# A nanobody against a Rosistilla A/B barrel protein

The surface covered by this nanobody was largely helical, with aromatic and aliphatic side chains, a few acidic ones, and strand residues alongside. It belonged to the Stress responsive A/B Barrel Domain protein from Rosistilla, and the sequence used may represent one domain of it.

Target sequence: MTQLPIEHTVTFQLSHPADSAAESDFLAAAAELASIPNVHNFQIRRQTSPKNSHRFGISMWFETAEHFAAYCDHPAHVEFVQERWLKEVADFQESDFEPLD

Starting nanobody: EVQLVESGGGLVQPGGSLRLSCAASGFTINVVSIIGWVRRAPGKGEELVARLNGYDGETSYADSVKGRFTISADISKNTAYLQMNSLRVEDTAVYYCAKGSVFGPRGDLGFLYWGQGTLVTVSS

Structure prediction before any mutation:
Amino acid sequence: MTQLPIEHTVTFQLSHPADSAAESDFLAAAAELASIPNVHNFQIRRQTSPKNSHRFGISMWFETAEHFAAYCDHPAHVEFVQERWLKEVADFQESDFEPLD
Amino acid sequence: EVQLVESGGGLVQPGGSLRLSCAASGFTINVVSIIGWVRRAPGKGEELVARLNGYDGETSYADSVKGRFTISADISKNTAYLQMNSLRVEDTAVYYCAKGSVFGPRGDLGFLYWGQGTLVTVSS
């Protein structure tokens, strides 16, 4: 496992109509991911770039790759992916960053 | 602690079949898991022979094994498998089970955790 911090980001497009109740419900459910251990600076934000059709972005960071891996395998994350993300996200793009040195 | 334990290797004749198993512990094989089988033959580097993406169920195979090998998982047993049919002498290698994540950090060949390996020898 690496010892470098990692910023984990995902932009995504939902299958729900813009500004629908279903969209708001999804975003509220996604916000619960912030409670998973070792998640820092969790944010859900609206996309403003005209060059990216994904309307939302989630970002967070982890002190280590091990913490990020544990987040990915955490039961709450797995349940959210299985019960919500897979069913309601039409497209997404993950971008993860570490320090250059 | 994430662990992967391979089994099912051994000596087999050309044209034969083997099924390798990979028992996972410390995590559950699920929609965020990526499972791979990687082999290392003497004098060769690592070759990713099969990959299963738990998110969309997509599988992929090295050209050298397409049509002969099948990767699968049994969630109830938390075990992944590599079914190897129509085996050839050139399939002789140590086979490793490896685990990554759909959203997770990248490791060697895209995998963070590796098993100990199981030897498959194809010879008459």
């Amino acid at each position: 496992m690496t010892q470098l911090p990692i910023e984990h980001t995902v932009t995504f497009q939902l299958s729900h109509p813009a500004d629908s109740a279903a969209e708001s419900d999804f975003l509220a459910a996604a916000a619960e991911l912030a409670s998973i251990p070792n998640v820092h600076n969790f944010q859900i934000r609206r996309q403003t770039s005209p060059k990216n059709s994904h309307r939302f972005g989630i970002s967070m960071w982890f002190e280590t790759a091990e913490h990020f891996a544990a987040y990915c395998d955490h039961p709450a994350h797995v349940e959210f992916v299985q019960e919500r993300w897979l069913k309601e996200v039409a497209d997404f793009q993950e971008s993860d960053f570490e320090p250059l040195d | 602690e994430v662990q992967l334990v391979e089994s099912g290797g051994g000596l087999v004749q050309p044209g034969g079949s083997l099924r390798l198993s990979c028992a996972a512990s410390g995590f559950t094989i699920n929609v965020v898991s990526i499972i791979g089988w990687v082999r290392r033959a003497p004098g060769k580097g690592e070759e990713l022979v099969a990959r299963l993406n738990g998110y969309d169920g997509e599988t992929s195979y090295a050209d050298s094994v397409k049509g002969r090998f099948t990767i699968s998982a049994d969630i109830s047993k938390n075990t992944a498998y590599l079914q190897m049919n129509s085996l050839r002498v050139e399939d002789t290698a140590v086979y490793y089970c490896a685990k990554g994540s759909v959203f997770g950090p990248r490791g060697d060949l895209g995998f963070l955790y590796w098993g100990q390996g199981t030897l498959v020898t194809v010879s008459s």

All structures and binding effects here were computed, not measured, and may be mistaken. Numbering runs sequentially along each chain and follows no antibody scheme.

In the starting model, the binder's CDR1 (N30, V31, V32) and CDR2 (Y55) covered a mostly hydrophobic patch of target V78, V81, Q82, W85, L86 and F92. In CDR3, binder K99 formed a salt bridge with target D73, while binder S101, F103, P105, L112 and Y113 supplied further packing. Each trial altered the current lead, meaning the best binder so far, and was compared with it.

## 1. V31->Y and G104->Y

Together, V31->Y and G104->Y gave a large predicted loss. Binder V31 had rested against target V81, Q82 and L86, while binder G104 grazed target F68, C72, E94 and D96. The variant could not be placed reliably. Either new ring might have crowded the interface.

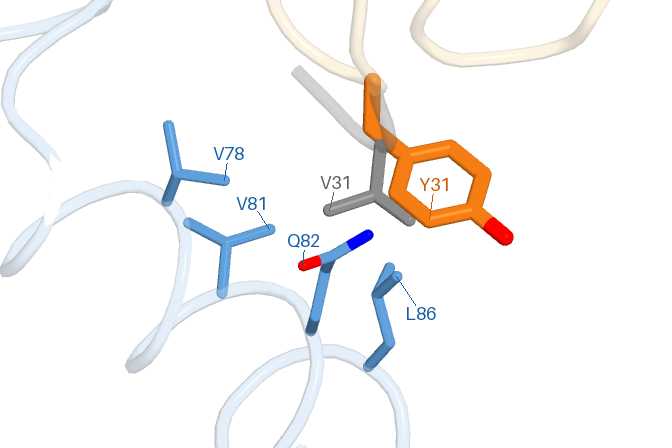
Replacement V31->Y, with the old side chain in gray, the new in orange, and target V78, V81, Q82 and L86 in blue. Each close-up shows one of several predicted models, with close polar atoms joined by dashes; the text goes by what most predictions agree on, which may be fewer bonds.

## 2. V32->M

V32->M was inferior by the score. The valine had leaned on target V81, and with methionine no dependable binding position emerged. The longer side chain may not have fitted a space suited to a compact one.

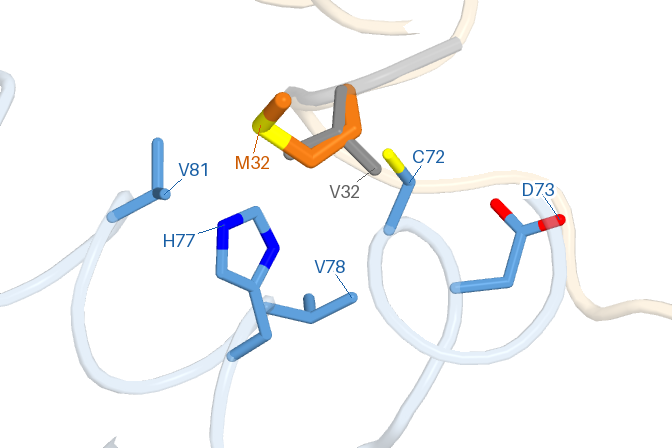
V32->M beside target C72, D73, H77, V78 and V81.

## 3. N30->V and L112->S

Pairing N30->V with L112->S produced a predicted loss. Binder N30 had contacted target V78, and binder L112 target M1. The new complex was too uncertain to show what became of either contact, and neither replacement could be blamed alone.

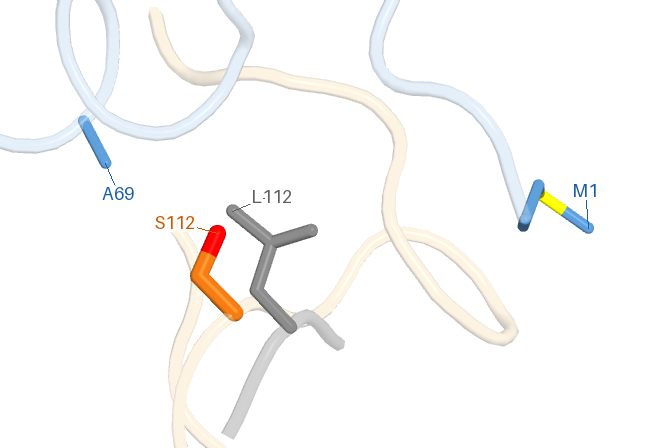
L112->S with target M1 and A69.

## 4. V102->S

V102->S left the score essentially unchanged and was not kept. Valine and serine both only brushed target E94, which suggested that this side chain contributed little to the interface.

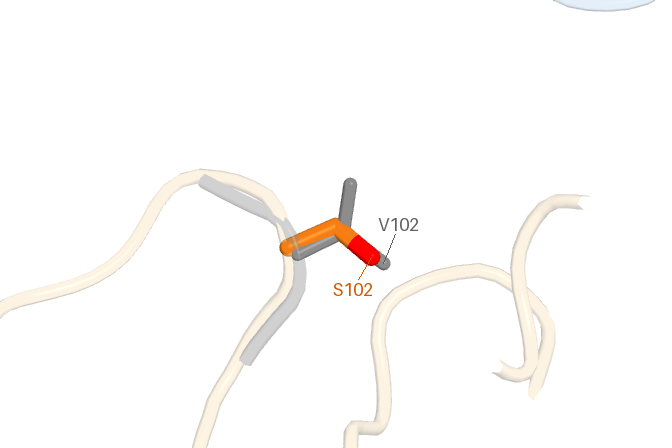
A close view of V102->S, with no target residue near enough to draw.

## 5. N53->D and R106->F

The design carrying N53->D and R106->F was about level with the current lead, which stayed in place. Neither position held a steady target contact before or after, which may explain why the shift in charge mattered so little.

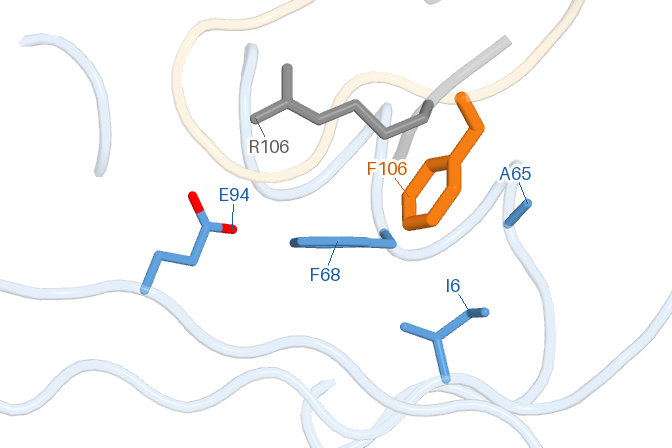
R106->F with target I6, A65, F68 and E94.

## 6. P105->F

P105->F brought neither a predicted gain nor a loss, and was set aside. Proline had lain against target A65, F68 and A69, whereas phenylalanine kept only A65. A new hydrogen bond from the backbone of binder G104 to target E94 may have offset the reduced packing.

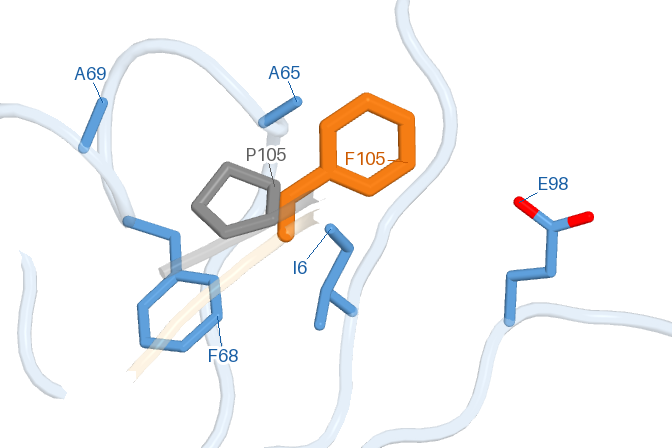
P105->F near target I6, A65, F68, A69 and E98.

## 7. N30->R and G104->V

With N30->R and G104->V, the design was far inferior by the score. The asparagine had sat against target V78, and the glycine had skimmed the surface around target F68 and C72. Both replacements added bulk close to the target, but the variant had no trustworthy placement, so crowding remained a guess.

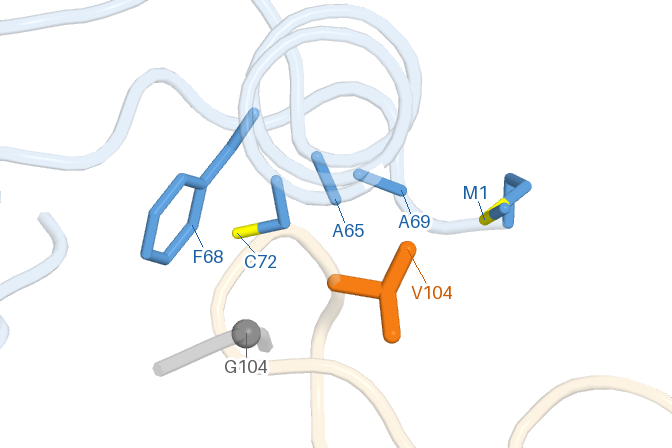
G104->V laid onto the earlier design's pose, with target M1, A65, F68, A69 and C72.

## 8. N53->D and Y55->W

N53->D and Y55->W yielded a predicted gain, and both entered the current lead. Binder position 53 still made no steady contact. Tryptophan covered the same target residues as tyrosine (V81, W85, L86 and F92) but gave up the hydrogen bond to W85. Elsewhere, binder F27 reached target D73, and binder F103 lost target H77 and V81. The broader indole ring plausibly suited this hydrophobic patch, although it was never tested as a lone replacement.

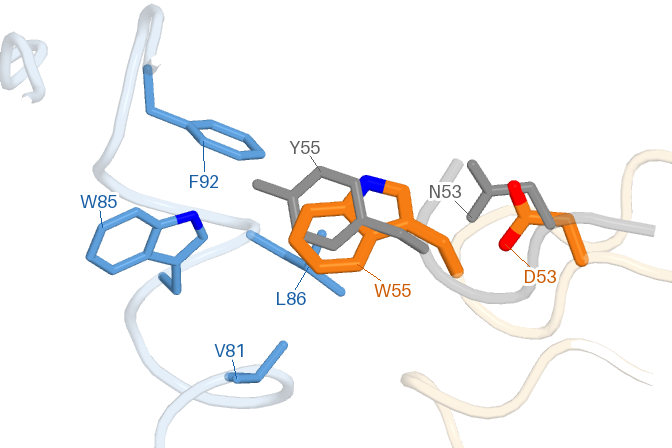
Y55->W and N53->D, shown with target V81, W85, L86 and F92.

## 9. G104->M

G104->M resulted in a predicted loss. Methionine packed against target F68 and A69, where glycine had made only glancing contact with the surface. However, binder F103 traded target W85 and F92 for H77, and binder P105 lost target A65. Adding a side chain here apparently unsettled both neighbours in the loop.

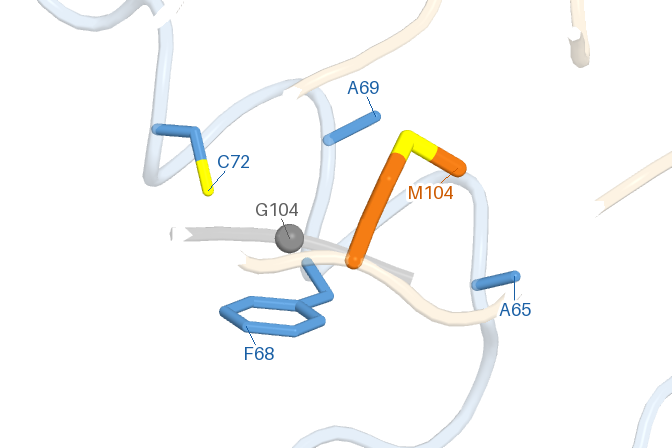
G104->M among target A65, F68, A69 and C72.

## 10. W55->F and G104->V

Combining W55->F with G104->V made the design much inferior by the score. No reliable complex was available to compare with the tryptophan's packing on the hydrophobic patch or the glycine's light contacts. The smaller ring, the branched residue in place of glycine, or both could have been responsible.

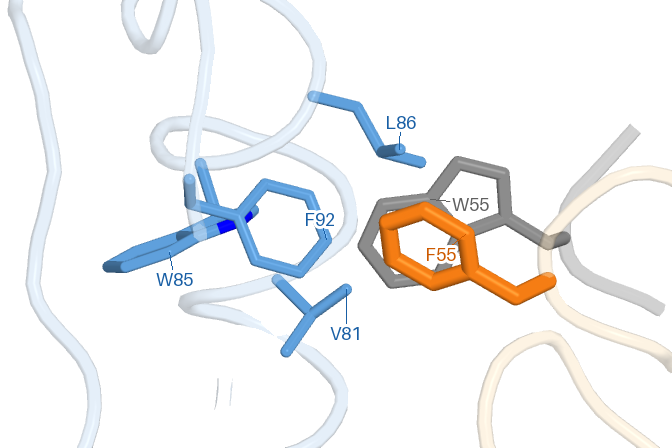
W55->F with target V81, W85, L86 and F92.

## 11. S101->Y

S101->Y delivered a large predicted gain and was carried forward. Serine had touched only target C72, while tyrosine lay across target A69, C72 and D73 and hydrogen bonded to D73. The ring probably suited this stretch of helix because small side chains left it room, with a carboxylate nearby as a polar partner. Binder L112 and Y113 also picked up target M1, although binder V31 lost target V81 and binder F103 lost target H8 and W85.

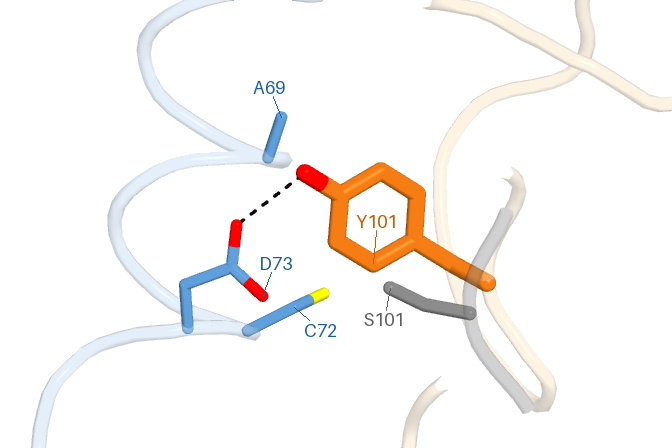
S101->Y beside target A69, C72 and D73.

## 12. W55->L

For W55->L, the predicted loss was large. Of target V81, W85, L86 and F92, leucine retained only L86. Binder V31 regained target V81 and binder F103 regained target W85, without making up the difference. Hydrophobicity alone seemed insufficient, and the patch probably needed the reach of a broad ring.

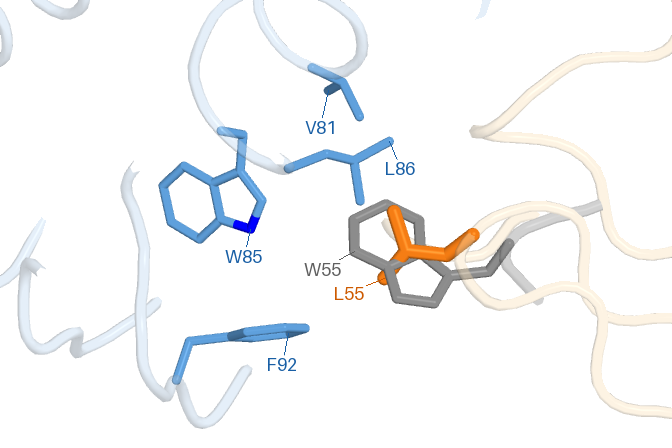
W55->L near target V81, W85, L86 and F92.

## 13. P105->W

P105->W proved inferior by the score. Tryptophan met the same target residues as proline (A65, F68 and A69), so its own contacts did not explain the result. The cost may have come from shifts elsewhere: binder F103 exchanged target F92 for C72 and H77, and binder L112 left target M1, though binder V31 recovered target V81.

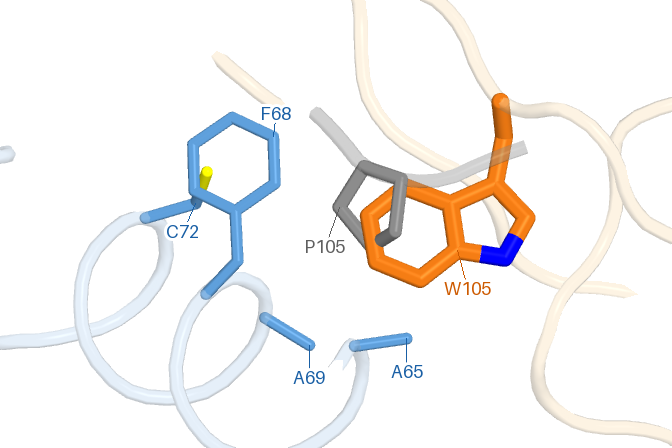
P105->W with target A65, F68, A69 and C72.

## 14. F103->V

F103->V caused a large predicted loss. Phenylalanine had rested on the target's strand residues F92 and E94, and with valine the binder's position became uncertain. A short, branched side chain presumably could not span that distance to anchor CDR3.

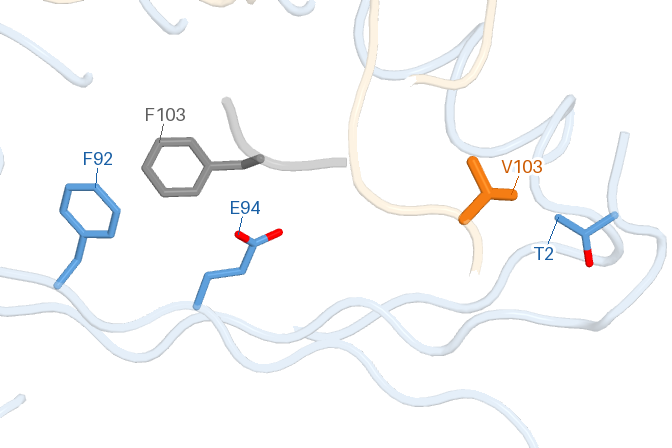
F103->V superimposed on the earlier design's pose, with target T2, F92 and E94.

## 15. Y101->N

The Y101->N variant was far inferior by the score. Asparagine kept target C72 but lost the packing on target A69 and D73, along with the hydrogen bond. It thus resembled the original serine, supporting the inference that a small polar group could not do the work of the tyrosine.

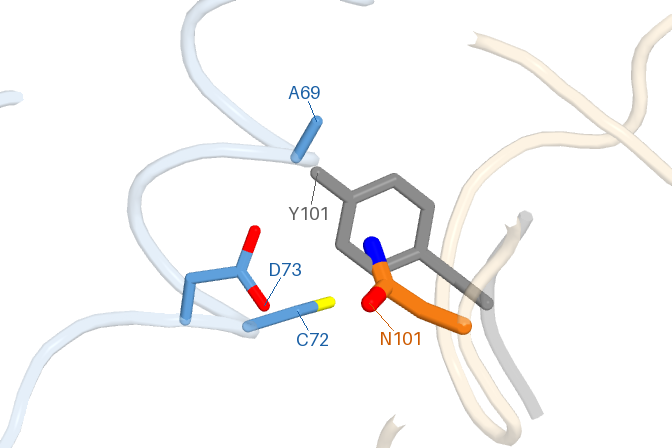
Y101->N alongside target A69, C72 and D73.

## 16. L112->M

L112->M was superior by the score and joined the current lead. Leucine had contacted target M1, whereas methionine settled against target A65 and E66. Binder Y113 likewise moved from target M1 to A69. The flexible, unbranched side chain may have let this end of CDR3 rest on the helix, probably a firmer support than the chain terminus.

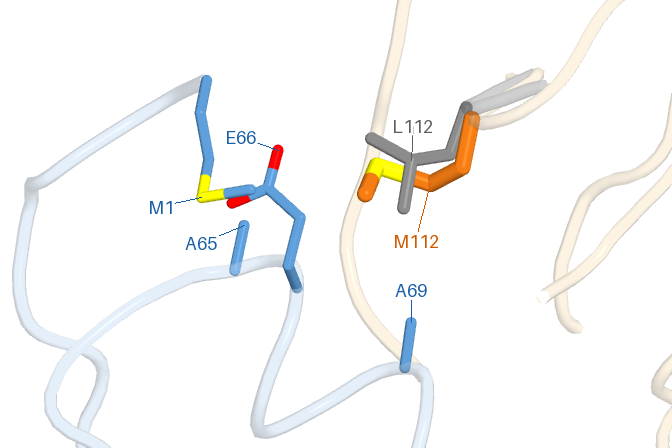
L112->M with target M1, A65, E66 and A69.

## 17. L109->G

L109->G made no appreciable difference to the score and was not adopted. Neither residue steadily engaged the target, consistent with a position outside the interface.

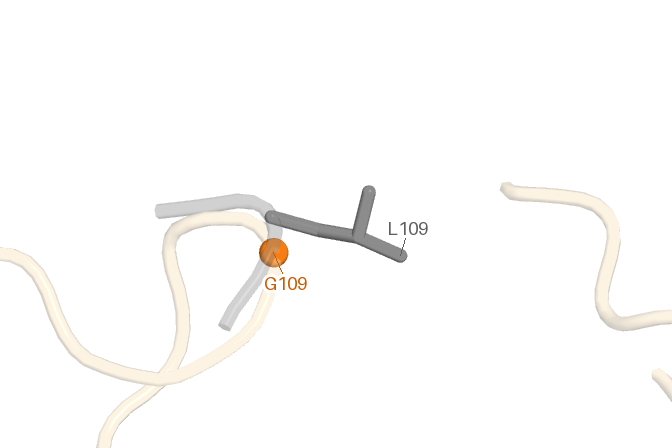
A close view of L109->G, with no target residue within drawing range.

## The final design and what the target wants

The best design came from trial 16 and carried N53->D, Y55->W, S101->Y and L112->M. It was far superior to the start by the score, and its interface was predicted with confidence.

Final nanobody: EVQLVESGGGLVQPGGSLRLSCAASGFTINVVSIIGWVRRAPGKGEELVARLDGWDGETSYADSVKGRFTISADISKNTAYLQMNSLRVEDTAVYYCAKGYVFGPRGDLGFMYWGQGTLVTVSS

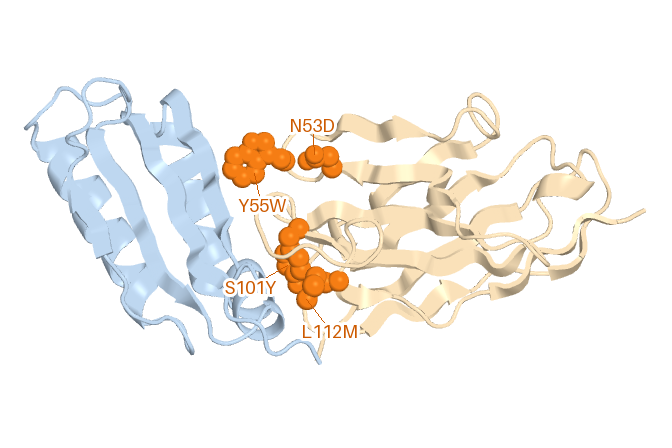
The whole final complex, with the target in pale blue, the binder in pale orange, and side chains that differ from the start as orange spheres.

The predictions favored three aromatic anchors on the binder: a broad tryptophan at 55 over target V81, W85, L86 and F92; a tyrosine at 101 across target A69, C72 and D73, with a hydrogen bond to D73; and a phenylalanine at 103 reaching target F92 and E94. They also preferred a flexible methionine at 112, against target A65 and E66. The salt bridge from binder K99 to target D73 was present in the final model, though its importance went untested.

Around these anchors, the predictions favored keeping compact binder residues: valine at 32, glycine at 104 and proline at 105, where phenylalanine was tolerated but tryptophan was not. Every variant lacking G104 fared worse, though only methionine was tested alone. The replacements at binder 102, 106 and 109 mattered little. In these models, the changes to avoid were swapping an aromatic anchor for a smaller, non-aromatic side chain and adding bulk at 32 or 104, where the loops already lay close to the target.